The target is a seed-plant protein annotated as dihydroorotate dehydrogenase, possibly just one domain of it. The site spans helices, strands and loops, and the binder is an antibody Fv.

Target sequence: MDETLEYVYRISTAKEWDELQKNGSTFGGDLDKTTGCFHLSKLDQVKATLENFFRGREDLYLLQIDTKKLGDGLVYESVDDTNFFPHFYGPSRSFSPLPLDAVSKAEKLSLLEGQLSCSLLK

Starting heavy and light chains: VH: QVQLVQSGAEVKKPGASVKVSCKASGYSLNVRLIHWVRQAPGQGLEWMGRIDLQDGETKYAPRLQDRVTMTRDTSTSTVYMELSSLRSEDTAVYYCARLRPPYPDYWGQGTTVTVSS VL: DVVMTQSPLSLPVTLGQPASISCKSSQSLFDYEGYVFLNWFQQRPGQSPRRLIYEVSKRASGVPDRFSGSGSGTDFTLKISRVEAEDVGVYYCMQIFHLPQTFGQGTRLEIK

Computed backbone of the complex, before any changes:
Amino acid sequence: MDETLEYVYRISTAKEWDELQKNGSTFGGDLDKTTGCFHLSKLDQVKATLENFFRGREDLYLLQIDTKKLGDGLVYESVDDTNFFPHFYGPSRSFSPLPLDAVSKAEKLSLLEGQLSCSLLK
Amino acid sequence: QVQLVQSGAEVKKPGASVKVSCKASGYSLNVRLIHWVRQAPGQGLEWMGRIDLQDGETKYAPRLQDRVTMTRDTSTSTVYMELSSLRSEDTAVYYCARLRPPYPDYWGQGTTVTVSS
Amino acid sequence: DVVMTQSPLSLPVTLGQPASISCKSSQSLFDYEGYVFLNWFQQRPGQSPRRLIYEVSKRASGVPDRFSGSGSGTDFTLKISRVEAEDVGVYYCMQIFHLPQTFGQGTRLEIK
């Protein structure tokens, strides 16, 4: 059964994206480190997440992540069994860095009429 | 089994510095963030900051950021917390901890630092 | 900084009776996935703290089921359904969503 989408997405800061390119991988931000996994999004979750939690930010990139590069570490989890978000773990639910070679596209998010957007979102 | 073992008690004068060590030992799938929490006598817990043992990244409580430095030695799986310009209100028990839900939390045994003139 | 306010600060309780501790945060602890990053800790006399509850209501491994957590928004509660002698200690709520991470003032539970 194909339980994964072809792509999942990372709402990333410019700093994280720069470090990912420089180092070949990233350990993500404070929330990822605290919870022990990378927090990712499905495509249909990105617009609402940007509108509700990232309004007006000008330091963001949307990274398109090839799910085949994440392998068995990619799981879909939900706090309430209704809205499932992709999370990336290392082996045995350890915390592994997100590799640069999983990123198939990266686009800067720009404000267009007060809403963050890029070509990946339409 | 994960253990966090801290260095022993310290007595310091005002204006000095103290450096407390915390060594992670035993089996660990991912001992990354080590937090430092202190507790003055009869008082509550205060989060001081945390360090990522693998990449060395630190975050400090703003109230302490001018005086606290956290470092690590990956070869010995040890983190250090140094607090400078000590004052009497820095008298406390200092704990290191791994606090990654849903995994069991692990705390060091605590290091008593006494600052007296 | 997010301020975590506990009440009561002192909680004398009769052995075998229920106990309830309130914790209020000055800001939402809610992330965009719906998780709420609120922990409860117990510190017995002379010991290091121990986590009881994570994510508002999930019991940590080895924690008896007489401990339960609840809450939403900024208001949270720890309940002990039947207090036992071993429950004497200080209880702290802690938020881990915002930096700096912060604790409540603590609630001292005593057997009266």

Numbering runs sequentially along each chain, not by an antibody scheme. The target's site includes a helical stretch bearing D30, K33 and T34, an aromatic patch of H39, F53, F54, F85 and H87, and a loop from R93 to F95. All structures and binding effects here are computed, with no experimental measurements behind them.

## Step 1: heavy Y103W

Should heavy Y103W be avoided? Not necessarily; it is predicted to be neutral.

In CDR-H3, heavy Y103 hydrogen-bonds to the backbone of target R93. Tryptophan rests against R93 instead, and heavy Q54 loses contact with target F27. The new packing may offset these losses, or they may matter little. The starting design remains the running best.

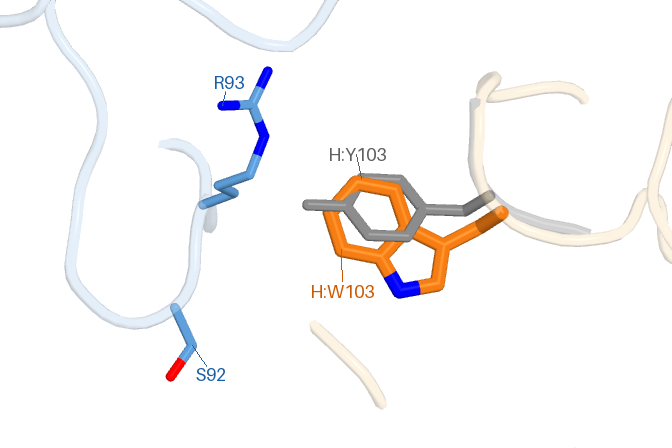
Heavy Y103W beside target S92 and R93, with the old side chain gray, the new one orange and target residues blue. Dashes in these pictures mark polar contacts in a single prediction; a bond that most other predictions lack is treated as absent in the text.

## Step 2: heavy L33E

What does heavy L33E do to affinity for the target? It lowers the predicted affinity.

Heavy L33, in CDR-H1, lies against target K33. Glutamate keeps that contact but forms no salt bridge, while heavy R100 loses its hydrogen bond to the target R93 backbone. A partly buried charge without a partner is costly, which may be the trouble here. Leucine stays.

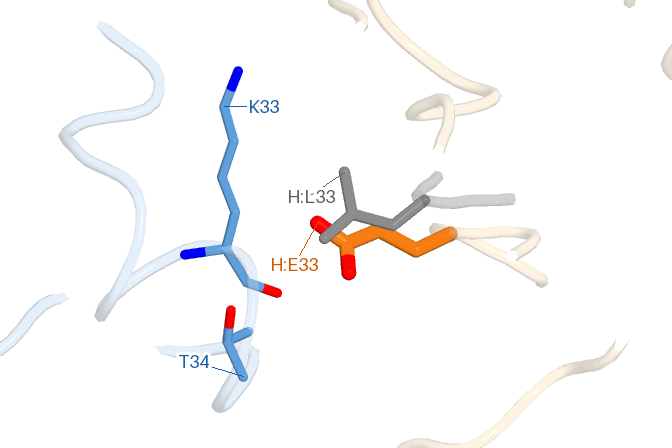
Heavy L33E with target K33 and T34.

## Step 3: light E33R

Would you keep the light E33R variant or drop it? Drop it; modelled binding suffers badly.

Light E33, in CDR-L1, hydrogen-bonds to target H39 and H87 and nestles against them and F85. With arginine, the antibody cannot be placed reliably on the target. The longer, positive side chain probably fits poorly where a carboxylate can accept hydrogen bonds from histidines.

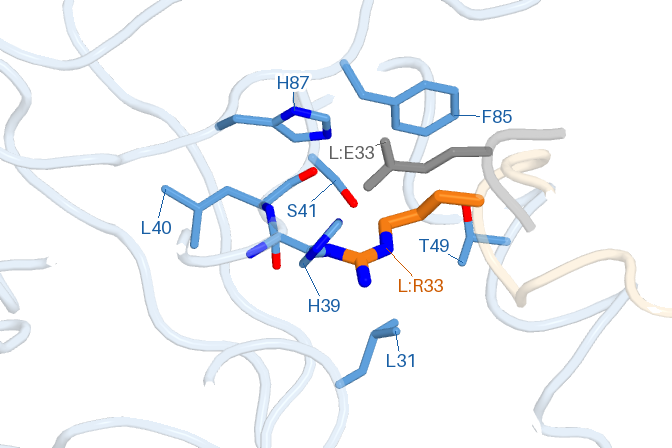
Light E33R among target H39, F85, H87 and their neighbors.

## Step 4: heavy D55Y

Is heavy D55Y something you would regret ordering? Probably; predicted binding gets much worse.

Heavy D55 joins its CDR-H2 neighbors D52 and E57 in forming salt bridges with target K33. Tyrosine removes a charge from this cluster and adds a bulky ring. Either could be responsible, but the variant yields no trustworthy structure of the complex to inspect. Aspartate is retained.

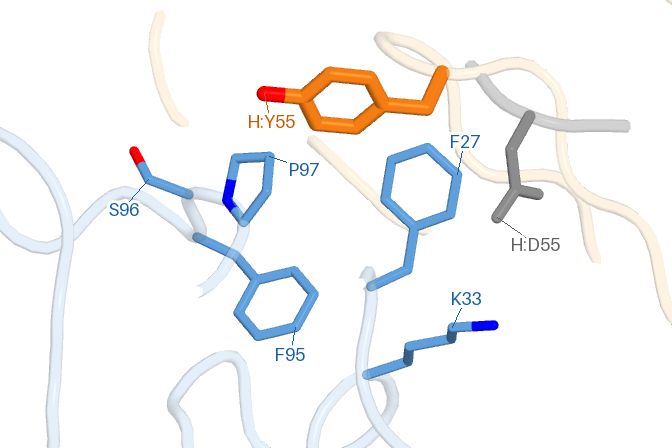
Heavy D55Y near target F27, K33 and F95.

## Step 5: heavy N30I

What is the expected affinity change for heavy N30I? None to speak of.

Heavy N30, in CDR-H1, only grazes target S94, and isoleucine brushes R93, S94 and F95 just as lightly. Heavy Y103 loses its hydrogen bond to target R93, and light Y35 its contact with target H87, at no evident net cost. This looks like a tolerant rim position, and the running best is unchanged.

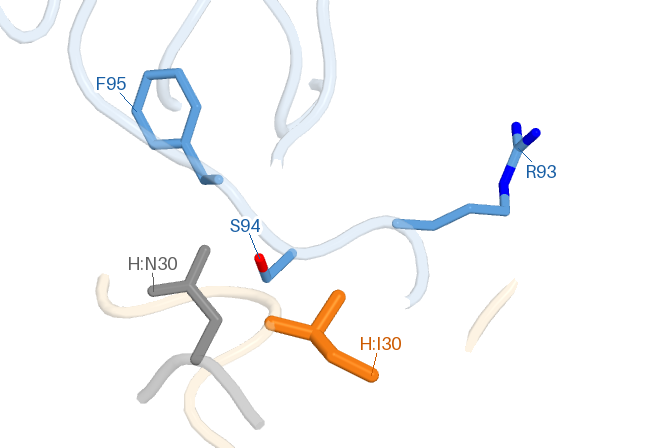
Heavy N30I beside target R93, S94 and F95.

## Step 6: heavy L29N

Does heavy L29N give the target a stronger partner than the running best? No, it is predicted to give a weaker one.

Neither residue makes lasting contact with the target from this CDR-H1 position. Heavy Y103 loses its bond to the target R93 backbone, but that also happens harmlessly in step 5, so the contacts do not explain the result. Leucine, which stays, may support the loop's shape from within.

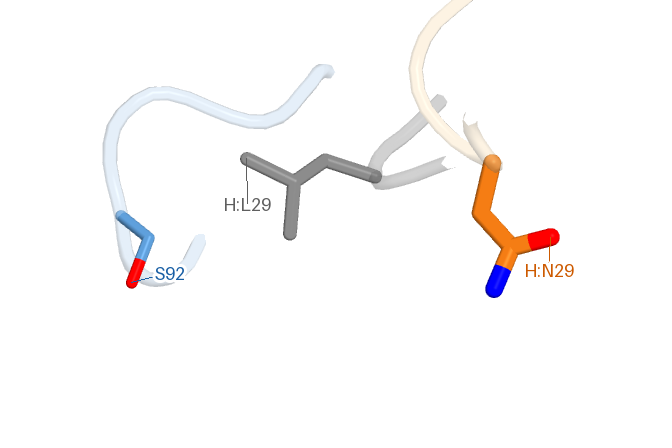
Heavy L29N shown with target S92.

## Step 7: heavy E57H

Should heavy E57H be avoided? Yes, computed binding drops.

In CDR-H2, heavy E57 forms a salt bridge with target K33, though it also sits near the like-charged target D30. Histidine only skims K33, and heavy Q54 comes away from target F27. Losing the attraction to the lysine seems to outweigh any relief from repulsion, so glutamate remains.

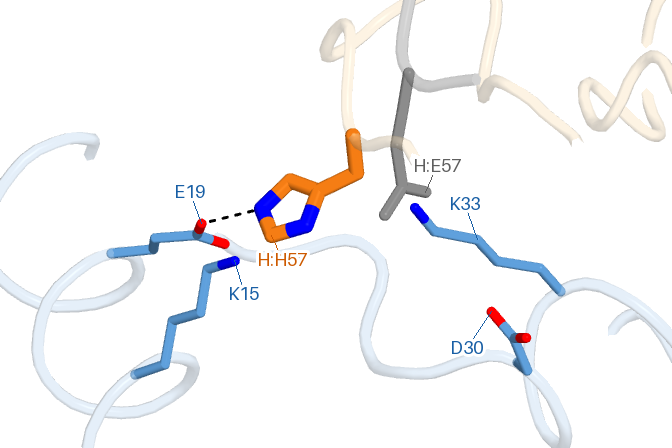
Heavy E57H with target K15, E19, D30 and K33.

## Step 8: light Q101R

What does light Q101R do to affinity? It raises the predicted affinity.

Light Q101, in CDR-L3, hardly reaches target T34. Arginine hydrogen-bonds to T34 and forms a salt bridge with target D30, and the close approach of heavy E57 to that aspartate disappears. Its reach and positive charge appear well suited to this polar part of the helix. The edit is carried forward into the running best.

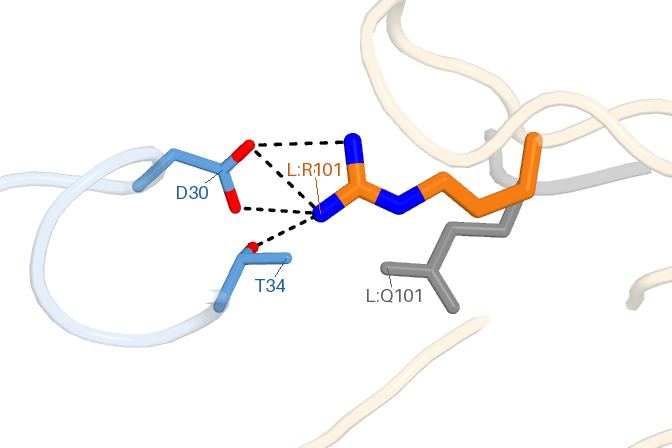
Light Q101R with target D30 and T34.

## Step 9: heavy R50K

Would you keep heavy R50K or drop it? Drop it; predicted binding falls sharply.

Heavy R50, in CDR-H2, forms a salt bridge with target D30 while lying near the positive target K33. Lysine preserves the charge, yet no dependable binding arrangement emerges. Charge alone is apparently insufficient, and arginine's length and flat, hydrogen-bonding guanidinium group may be what the position needs.

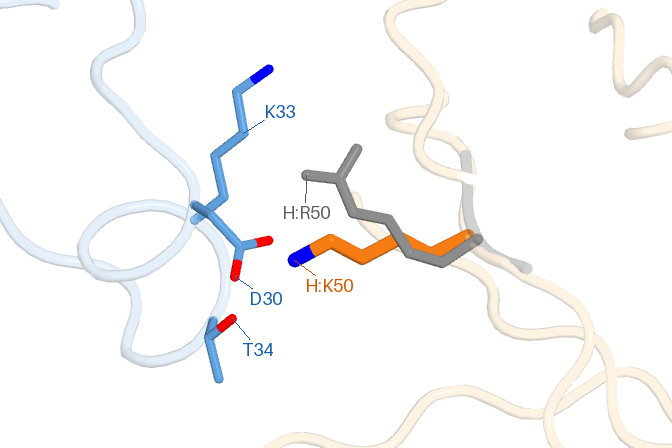
Heavy R50K, overlaid on the earlier design's pose, with target D30, K33 and T34.

## Step 10: light Y32I

Would you regret ordering light Y32I? Probably; modelled binding is far worse.

Light Y32, in CDR-L1, tucks against target T49, F53, F54 and F85. With isoleucine, the antibody's placement becomes uncertain. A shorter, branched side chain, though hydrophobic, presumably cannot fill this aromatic patch as a ring does. Tyrosine is kept.

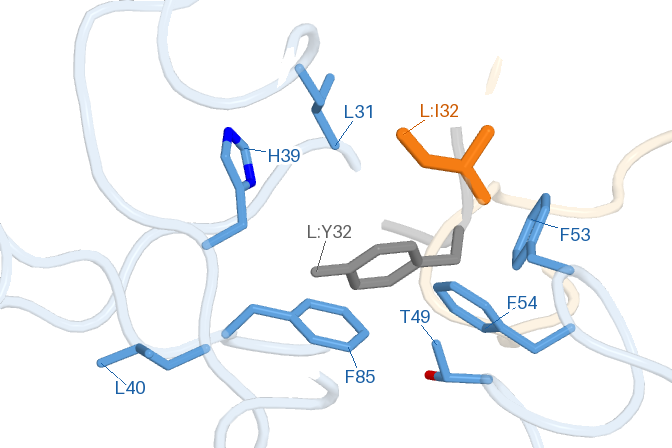
Light Y32I among target T49, F53, F54, F85 and their neighbors.

## Step 11: heavy R32P

What affinity change is expected for heavy R32P? An increase.

In the running best, heavy R32 of CDR-H1 touches target F95 but holds its positive charge close to target K33. Proline keeps the F95 contact and lies against K33 as well. Heavy L33 now reaches target T34, and heavy R100 gains a hydrogen bond to the target T35 backbone. Removing the repulsion probably helps, and proline may also steady the loop. The edit joins light Q101R in the running best.

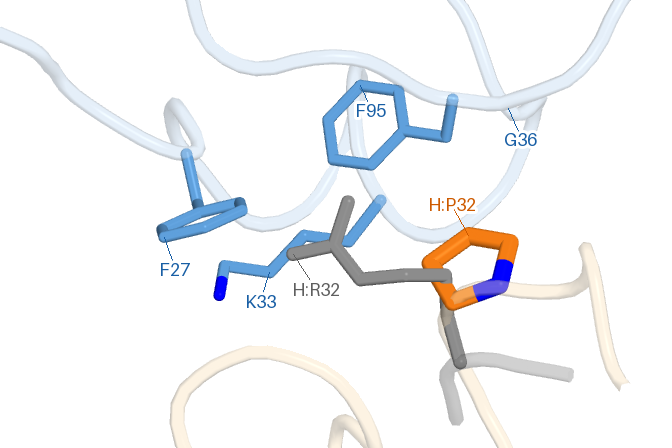
Heavy R32P with target F27, K33, G36 and F95.

## Step 12: heavy E57D

Does heavy E57D give the target a stronger partner than the running best? No, the prediction is an equivalent one.

The shorter aspartate still touches target K33 but loses glutamate's salt bridge. Taken with histidine's poorer showing in step 7, this suggests that a nearby negative charge matters more than the exact pairing. The edit is not carried forward.

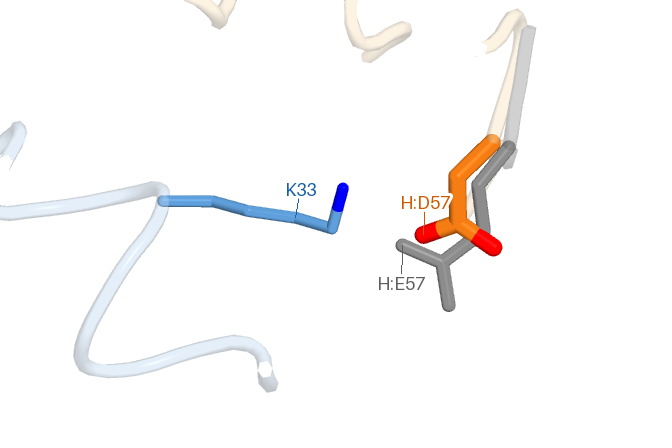
Heavy E57D beside target K33.

## Step 13: light Y35W

Should light Y35W be avoided? Not necessarily; computed binding holds steady.

Light Y35, in CDR-L1, leans on target V79 and H87. Tryptophan keeps V79 and trades H87 for S78. Either ring seems to cover this surface adequately, and the running best keeps tyrosine.

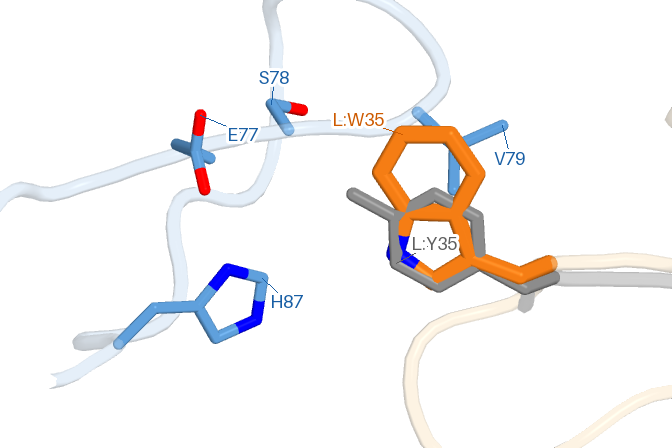
Light Y35W with target E77, S78, V79 and H87.

## Step 14: light E33A

What does light E33A do to affinity? It lowers the predicted affinity greatly.

Alanine touches target F85 and makes a backbone hydrogen bond to H87, but glutamate's side-chain bonds to H39 and H87 are gone. The antibody shifts: heavy D55 parts from target F27 and K33, and heavy N30 from target S94. New contacts, from heavy E57 to target K15, heavy Y103 to target R93 and light D31 to target V79, do not compensate. Since both small alanine and large arginine fare badly, the carboxylate itself probably matters. Glutamate stays.

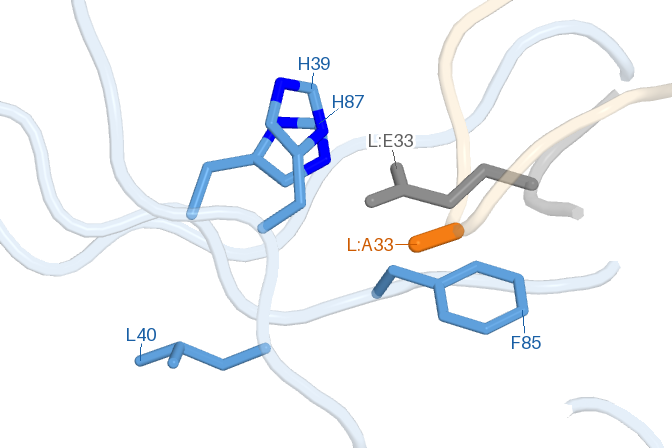
Light E33A with target H39, L40, F85 and H87.

## What this target wants

The best design overall carries light Q101R + heavy R32P. It is predicted to bind far better than the start, and its interface is modelled with confidence.

Its sequences: VH: QVQLVQSGAEVKKPGASVKVSCKASGYSLNVPLIHWVRQAPGQGLEWMGRIDLQDGETKYAPRLQDRVTMTRDTSTSTVYMELSSLRSEDTAVYYCARLRPPYPDYWGQGTTVTVSS VL: DVVMTQSPLSLPVTLGQPASISCKSSQSLFDYEGYVFLNWFQQRPGQSPRRLIYEVSKRASGVPDRFSGSGSGTDFTLKISRVEAEDVGVYYCMQIFHLPRTFGQGTRLEIK

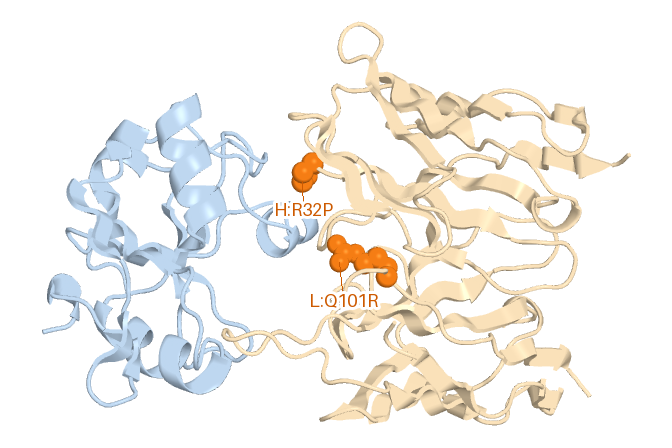
The whole final complex, with the target pale blue, the binder pale orange and the side chains of light Q101R + heavy R32P as orange spheres.

Along the target's helical stretch, the predictions favor matched charges. Target D30 is best met by arginines at heavy 50 and light 101. Target K33 is met by acids at heavy 52, 55 and 57, with uncharged packing from heavy P32 and L33. At the aromatic patch, they favor the ring of light Y32 among the phenylalanines and the carboxylate of light E33 against the histidines. Heavy R100 bonds to the target's backbone, though neither it nor heavy D52 is tested by an edit.

Heavy Y103W, N30I and E57D and light Y35W are each tolerated without predicted gain. The predictions argue against removing the acid at light 33, heavy 55 or heavy 57, replacing the ring at light 32, and making heavy L29 or L33 polar. They also disfavor arginine at heavy 32 and even the seemingly conservative lysine at heavy 50.